Editing an antibody Fv against the aldolase FrzH

The binder covered a mixed surface on FrzH, an aldolase from Leotiomyceta: a short helix, the long loop that follows it, hydrophobic side chains on neighbouring strands, and a second loop alongside. All structures and binding effects described here were computed, and none was measured.

Target sequence: MAKHITSSEYDAVIATAYCYVEAMEKGSSKRAKEGFHPDGGIYGYVDGEFKGGSISNLFDFLDQSPEGHKIKAHLDVIAMTPTTAIVKTEVEMNPPETDYTDFLGMVKIDGKWQIVSKIFHSYPR

Starting Fv: VH: EVQLVESGGGLVQPKGSLKLSCAASGFTFSKYGYNWVRQAPGKGLEWVARIGIFFGDVVTYYADSVKDRFTISRDDSQSMLYLQMNNLKTEDTAMYYCVRTKFQYWGQGTSVTVSS VL: DIQMTQSPASLSASVGETVTITCRASGNINSYVAWFQQKQGKSPQLLVYNDNILADGVPSRFSGSGSGTQYSLKINSLQPEDFGSYYCQHLSNNIYTFGGGTKLEIK

Predicted starting complex, target first:
Amino acid sequence: MAKHITSSEYDAVIATAYCYVEAMEKGSSKRAKEGFHPDGGIYGYVDGEFKGGSISNLFDFLDQSPEGHKIKAHLDVIAMTPTTAIVKTEVEMNPPETDYTDFLGMVKIDGKWQIVSKIFHSYPR
Amino acid sequence: EVQLVESGGGLVQPKGSLKLSCAASGFTFSKYGYNWVRQAPGKGLEWVARIGIFFGDVVTYYADSVKDRFTISRDDSQSMLYLQMNNLKTEDTAMYYCVRTKFQYWGQGTSVTVSS
Amino acid sequence: DIQMTQSPASLSASVGETVTITCRASGNINSYVAWFQQKQGKSPQLLVYNDNILADGVPSRFSGSGSGTQYSLKINSLQPEDFGSYYCQHLSNNIYTFGGGTKLEIK
Repeated sequence: MAKHITSSEYDAVIATAYCYVEAMEKGSSKRAKEGFHPDGGIYGYVDGEFKGGSISNLFDFLDQSPEGHKIKAHLDVIAMTPTTAIVKTEVEMNPPETDYTDFLGMVKIDGKWQIVSKIFHSYPR
Repeated sequence: EVQLVESGGGLVQPKGSLKLSCAASGFTFSKYGYNWVRQAPGKGLEWVARIGIFFGDVVTYYADSVKDRFTISRDDSQSMLYLQMNNLKTEDTAMYYCVRTKFQYWGQGTSVTVSS
Repeated sequence: DIQMTQSPASLSASVGETVTITCRASGNINSYVAWFQQKQGKSPQLLVYNDNILADGVPSRFSGSGSGTQYSLKINSLQPEDFGSYYCQHLSNNIYTFGGGTKLEIK
């Protein structure tokens, strides 16, 4: 049986995850909307309070935030099937002076990888 | 056309209060955050406060010089931004600007004078 | 808290000259710096954001640069419409700080 997951599929998944990183870097939802499914969700803790809901919360955050962010990021594909993927994104960001670990859940829909969930943990500095 | 129009400035005595308003038009108000920036006569720019929405919750930040005296708020249904200023001091005398996030769009300002 | 010291406070130059305005931070800035122009009697206007990106409609004779503790705004081939005041700005810990300003006078 042929290999189910090619190197180009890993590259495509990483490229989709970079839509998120680039959106954070620029402080704009425009690039994020290219990578995220519009029905996607976002969940995590901020200052000890659980936050969750539509991915529109990330888009609004990006558009309501200050200018872009200086970002160092490392991306790992930690799980993959022909139609699903999990990407771990380690983010060092300023401003705010906060690091993040994100788990991006992805599905391939009509030949296009899209992020359907972001779950995250913040590390304030 | 994006427009931000401040109002509510005027003359007020020290320890008095004043509420500034900013009417927004030409864009979807609820999609953005907002700042107040002030400029004392003949002086430079000073950031005062910022407001945004994070997961439906209002988040606010203040300059140390106004913390606990000023309150920034918003009414998304009316496309209005506010600055409630309490316990005013002469050093609060300035032109106050309403500014959308990323500082691309500024109102024309409203003048506040704090004098006995 | 990182303070921004802007220099010079005042500058006179002729049309066609190149001028540089500097902001120095009291500590390393790990965030982006922005630059604003304010013409007399007008609201400020964004010139540069994210250290070196020109805002829409800003002429290419403007440029921003810098890293660490020192950031600069350069104006090549100064024009009469460039007269006014200039401010740097940064964000740290959710607090914006403006520099003290530079008044640019055209001879």

Binder residues are marked HC (heavy chain) or LC (light chain), and unmarked residues belong to the target. Numbering is sequential along each chain rather than by an antibody scheme. Each round was compared with the parent sequence, the best design up to that point.

Round 1 made LC I29→L + LC Y32→T and came out about level in the prediction. Either residue at LC 29 only grazed K70. The tyrosine had lain against G68, H69 and K70 and hydrogen-bonded to the H69 backbone, whereas threonine hardly reached that loop. The contacts did not explain why this loss cost so little, and the parent sequence stayed.

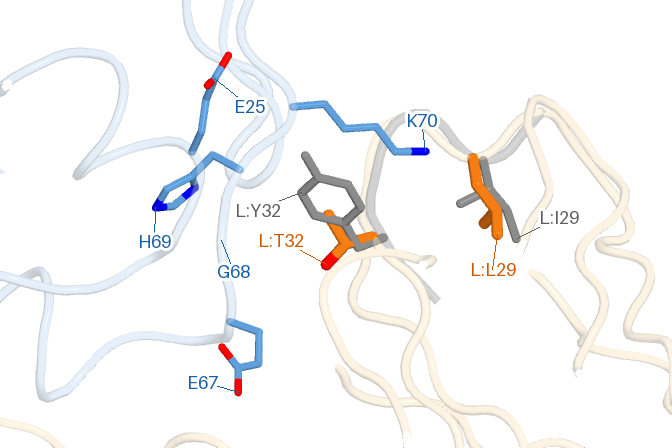
LC I29→L + LC Y32→T near target E67, G68, H69 and K70, with old side chains gray, new ones orange and target residues blue. Throughout, dashed lines are the polar contacts of just the one model drawn; the text goes by what most predictions agree on, which may be fewer bonds.

Round 2, HC R50→N + HC F54→H, was expected to give a weaker binder and was dropped. The arginine had rested on P66, while the shorter asparagine made no lasting contact. Histidine kept the phenylalanine's packing on V46 and F61 but lost K51, and neighbouring HC F55 lost G52. HC K102 gained packing on P66, apparently too little to compensate. Either edit could have been responsible.

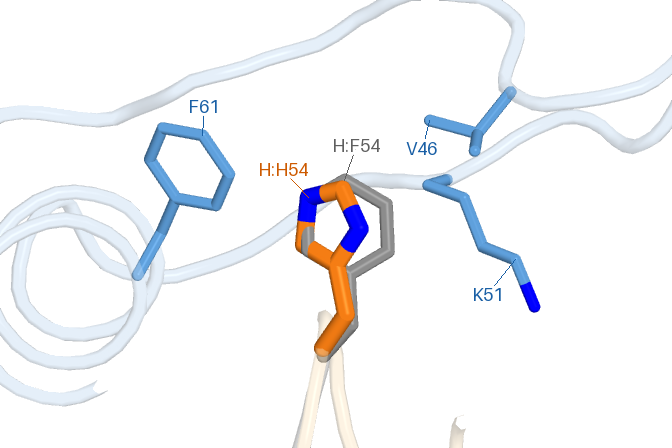
HC F54→H beside target V46, K51 and F61.

With HC K102→D, round 3 fell far behind in the prediction and was discarded. The lysine had hydrogen-bonded to the backbone of G27, L62, S65 and P66, and without it no reliable binding pose emerged. A lysine amine suits a cluster of carbonyl oxygens, which a short, negative aspartate would probably fail to reach or would repel.

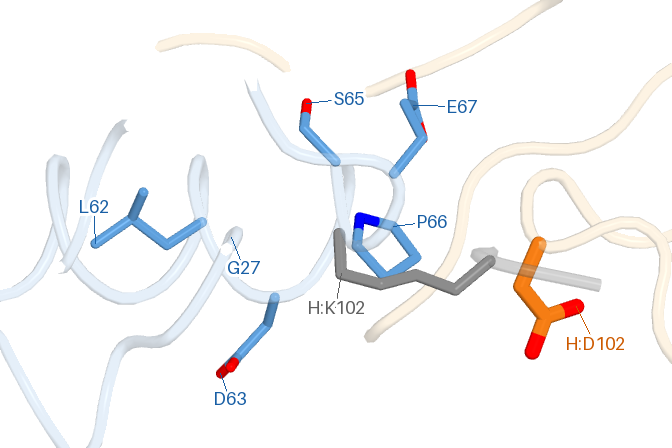
HC K102→D among target G27, L62, D63, S65, P66 and E67.

Round 4 tried HC F54→D, predicted to be a much weaker binder and also set aside. The ring had packed against V46, K51 and F61, and the variant could not be placed with confidence. Losing that nonpolar surface and putting a charge against valine and phenylalanine were the likely costs.

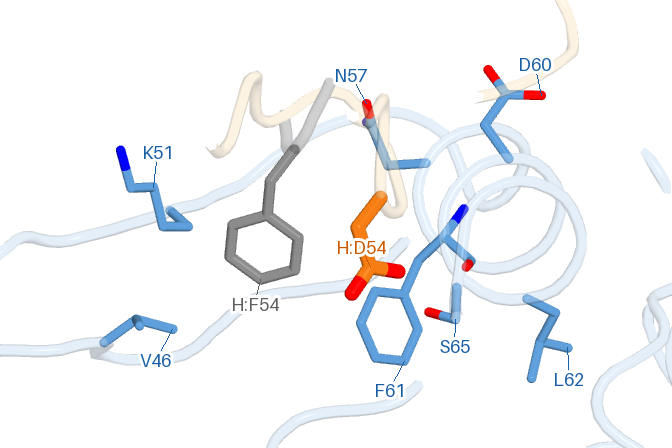
HC F54→D laid onto the earlier pose, near target V46, K51 and F61.

HC F55→R, in round 5, came out far behind in the prediction, leaving the parent sequence unchanged. Phenylalanine had covered I42, K51, G52 and N57, but the arginine variant had no dependable pose. This patch seemed to favor a broad nonpolar face, and a positive charge beside K51 may have added to the penalty.

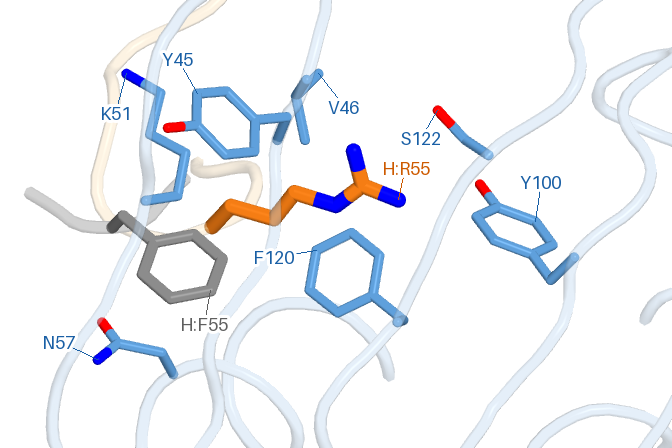
HC F55→R laid onto the earlier pose, near target V46, K51 and N57.

Round 6 combined HC Y32→R + LC L91→F, was expected to be a stronger binder, and became the parent sequence. At HC 32, tyrosine and arginine both only brushed D63 and Q64. At LC 91, leucine had packed on P66 and P95, and phenylalanine packed on P66 alone. Aromatic rings stack well on proline, and arginine could complement the acidic D63, but the contacts showed no clear source for the gain, and neither edit was tested separately.

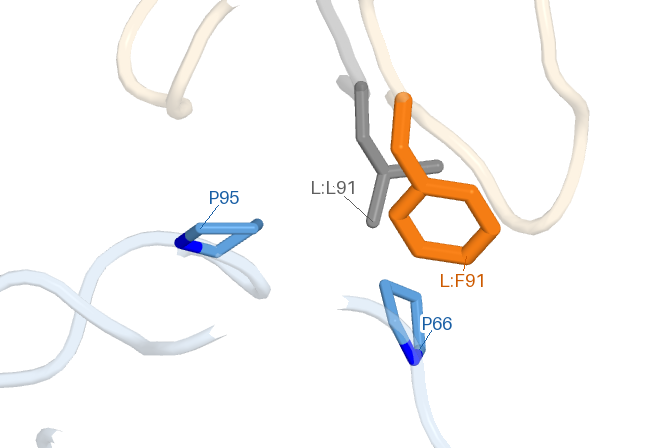
LC L91→F beside target P66 and P95.

In round 7, HC F54→L + HC K102→R came out behind in the prediction and was not kept. Leucine lost K51 and only skimmed V46 and F61, so hydrophobicity alone did not reproduce the ring's fit. Arginine preserved the backbone hydrogen bonds to G27, L62 and S65 but packed on E67 instead of P66, and HC T101 lost its bond to the D63 backbone. Both changes may have contributed.

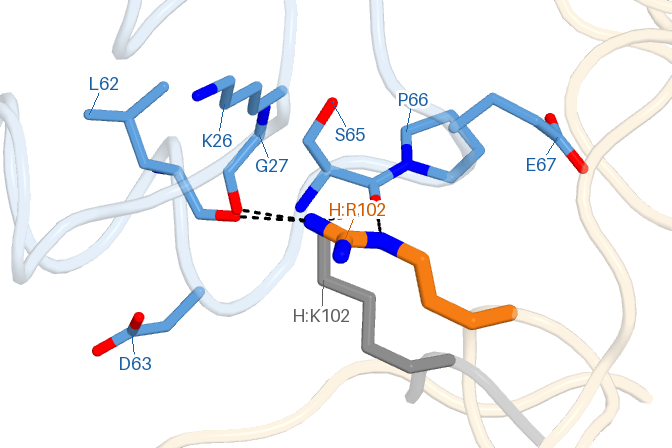
HC K102→R among target G27, L62, S65, P66 and E67.

Round 8 introduced HC G52→M, giving what was expected to be a stronger binder and the next parent sequence. Glycine had scarcely met Q64, whereas methionine packed on both Q64 and F61, probably filling vacant space against the helix. HC K102 also gained packing on D63. Meanwhile LC S31 let go of P95, LC Y96 left P66, and LC Y32 lost its H69 backbone bond, losses the new packing evidently outweighed.

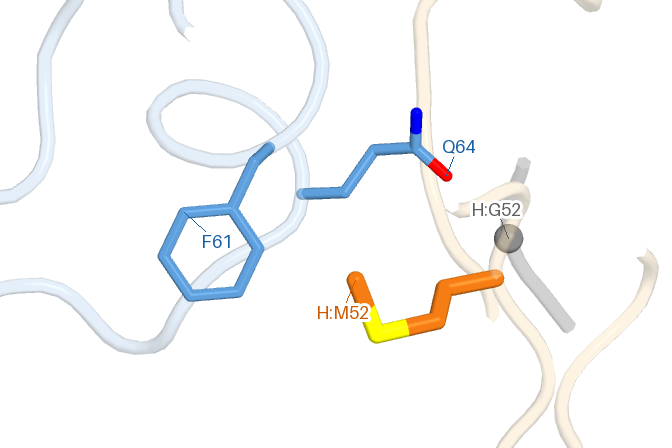
HC G52→M beside target F61 and Q64.

LC S31→M left the prediction essentially unchanged in round 9 and was not carried forward. Serine had been in only glancing contact with H69 and K70, and methionine packed on P66 and P95. Extra contact was therefore no guarantee of a gain, though the contacts did not reveal why.

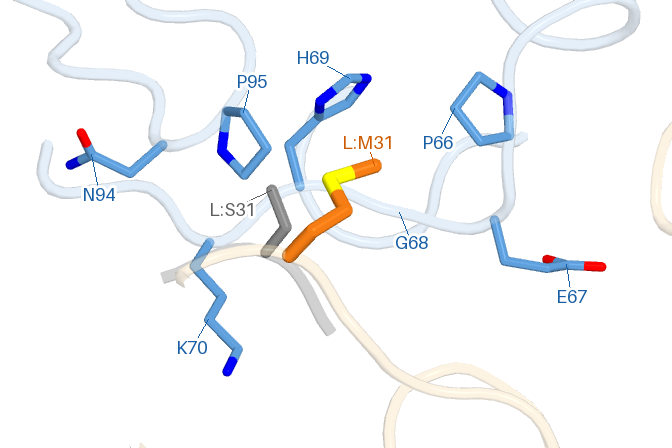
LC S31→M near target P66, H69, K70 and P95.

Round 10 paired HC R50→L + HC F55→T, was expected to be a far weaker binder, and was abandoned. The arginine had by then been hydrogen-bonding to the Q64 backbone, which a leucine side chain cannot do, and leucine merely grazed P66. Threonine packed on V46 and K51 but gave up I42, G52 and N57. HC F54 and HC K102 also lost contacts, while LC S31 and LC Y32 recovered some. The smaller footprint at HC 55 was a plausible cause, although the edits were not separated.

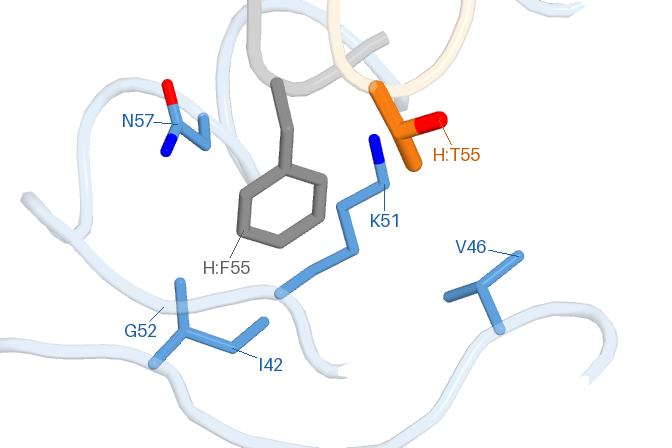
HC F55→T near target I42, V46, K51, G52 and N57.

For HC S30→D, round 11 predicted no real difference, so the parent sequence stood. The serine's backbone had bonded to Q64 in the starting design, but now neither residue held a steady contact, which probably explained the indifference to charge.

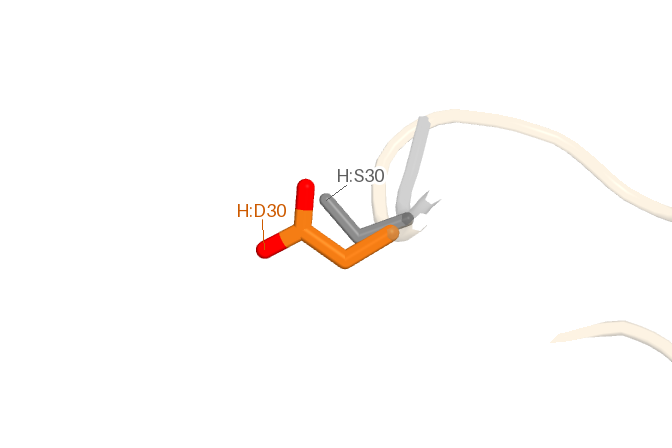
HC S30→D, with no target residue close enough to be drawn.

Round 12 made HC G33→S + LC N93→D, came out ahead in the prediction, and was adopted. Where glycine had just brushed Q64, serine packed on it and hydrogen-bonded to its backbone. The aspartate lost asparagine's backbone-mediated bond to E97 and put a like charge near that glutamate. Elsewhere, LC S31 re-engaged K70 and P95, LC N50 bonded to the G68 backbone, and HC K102 lost its packing on D63. The serine's chemistry looked more favorable, but the gain belonged to the pair.

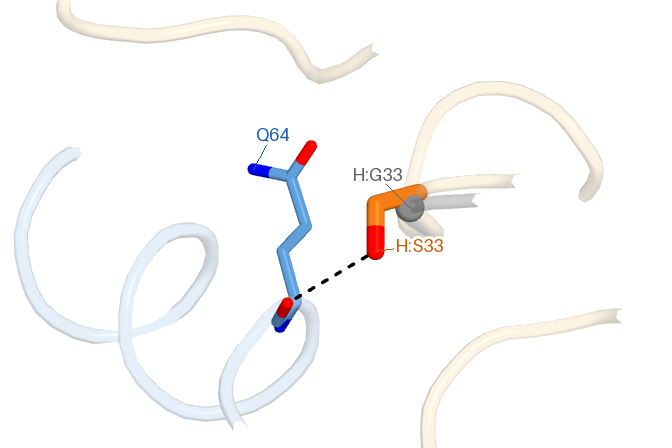
HC G33→S beside target Q64.

HC S33→P + HC F54→H put round 13 far behind in the prediction, and the pair was rejected. No trustworthy pose remained in place of serine's contacts with Q64 and the ring's with V46, K51 and F61. Proline cannot donate a hydrogen bond and may have distorted the loop, while histidine had already featured in a losing pair.

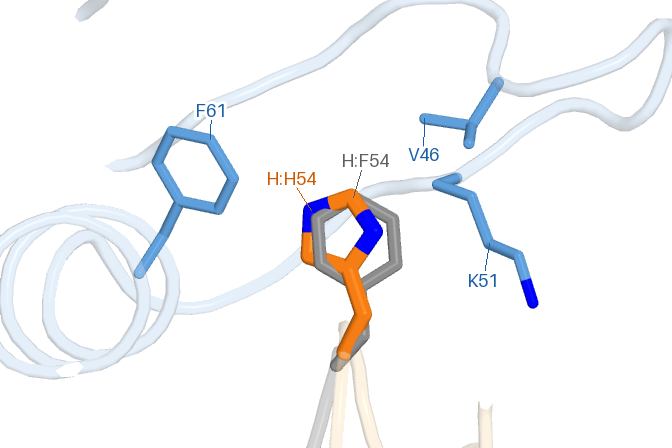
HC F54→H near target V46, K51 and F61.

Round 14, HC F55→D + LC D51→T, was expected to be a much weaker binder and was not retained. It removed both the ring over I42, K51, G52 and N57 and a salt bridge to K70, and yielded no convincing pose. The result matched the other HC F55 replacements, leaving the salt bridge's own importance unresolved.

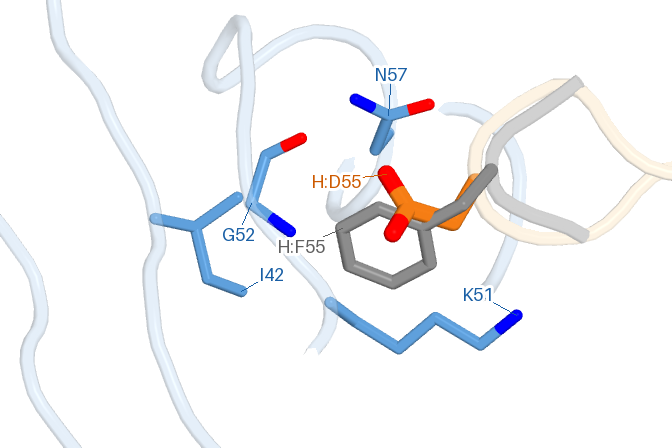
HC F55→D laid onto the earlier pose, near target I42, K51, G52 and N57.

The best design was that of round 12, carrying HC Y32→R + HC G33→S + HC G52→M + LC L91→F + LC N93→D. It came out far ahead of the start in the prediction, with a confidently modelled interface in which HC R32 now bonded to the D63 backbone and LC F91 packed on both P66 and P95.

Final Fv: VH: EVQLVESGGGLVQPKGSLKLSCAASGFTFSKRSYNWVRQAPGKGLEWVARIMIFFGDVVTYYADSVKDRFTISRDDSQSMLYLQMNNLKTEDTAMYYCVRTKFQYWGQGTSVTVSS VL: DIQMTQSPASLSASVGETVTITCRASGNINSYVAWFQQKQGKSPQLLVYNDNILADGVPSRFSGSGSGTQYSLKINSLQPEDFGSYYCQHFSDNIYTFGGGTKLEIK

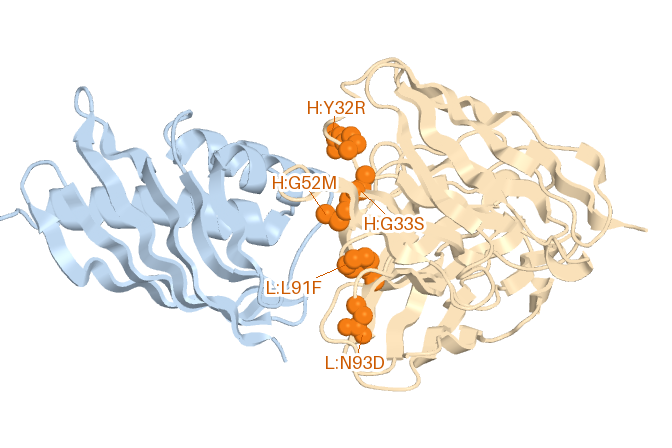
The final complex, with the target pale blue, the binder pale orange and side chains that differ from the start as orange spheres.

Overall, the predictions favored phenylalanines at HC 54 and HC 55 over the patch around I42, V46, K51 and F61, lysine at HC 102 against the backbone of G27, L62, S65 and P66, and methionine at HC 52 against F61 and Q64. With support only from paired edits, they also favored serine at HC 33 and arginines at HC 32 and HC 50 to bond with the D63–Q64 backbone, and an aromatic ring at LC 91 on the prolines. Salt bridges from HC K31 to D60, HC D57 to K51 and LC D51 to K70 were present but never tested alone. The changes to avoid were charged or smaller replacements for the two heavy-chain phenylalanines, an acid at HC 102 and, less certainly, proline at HC 33.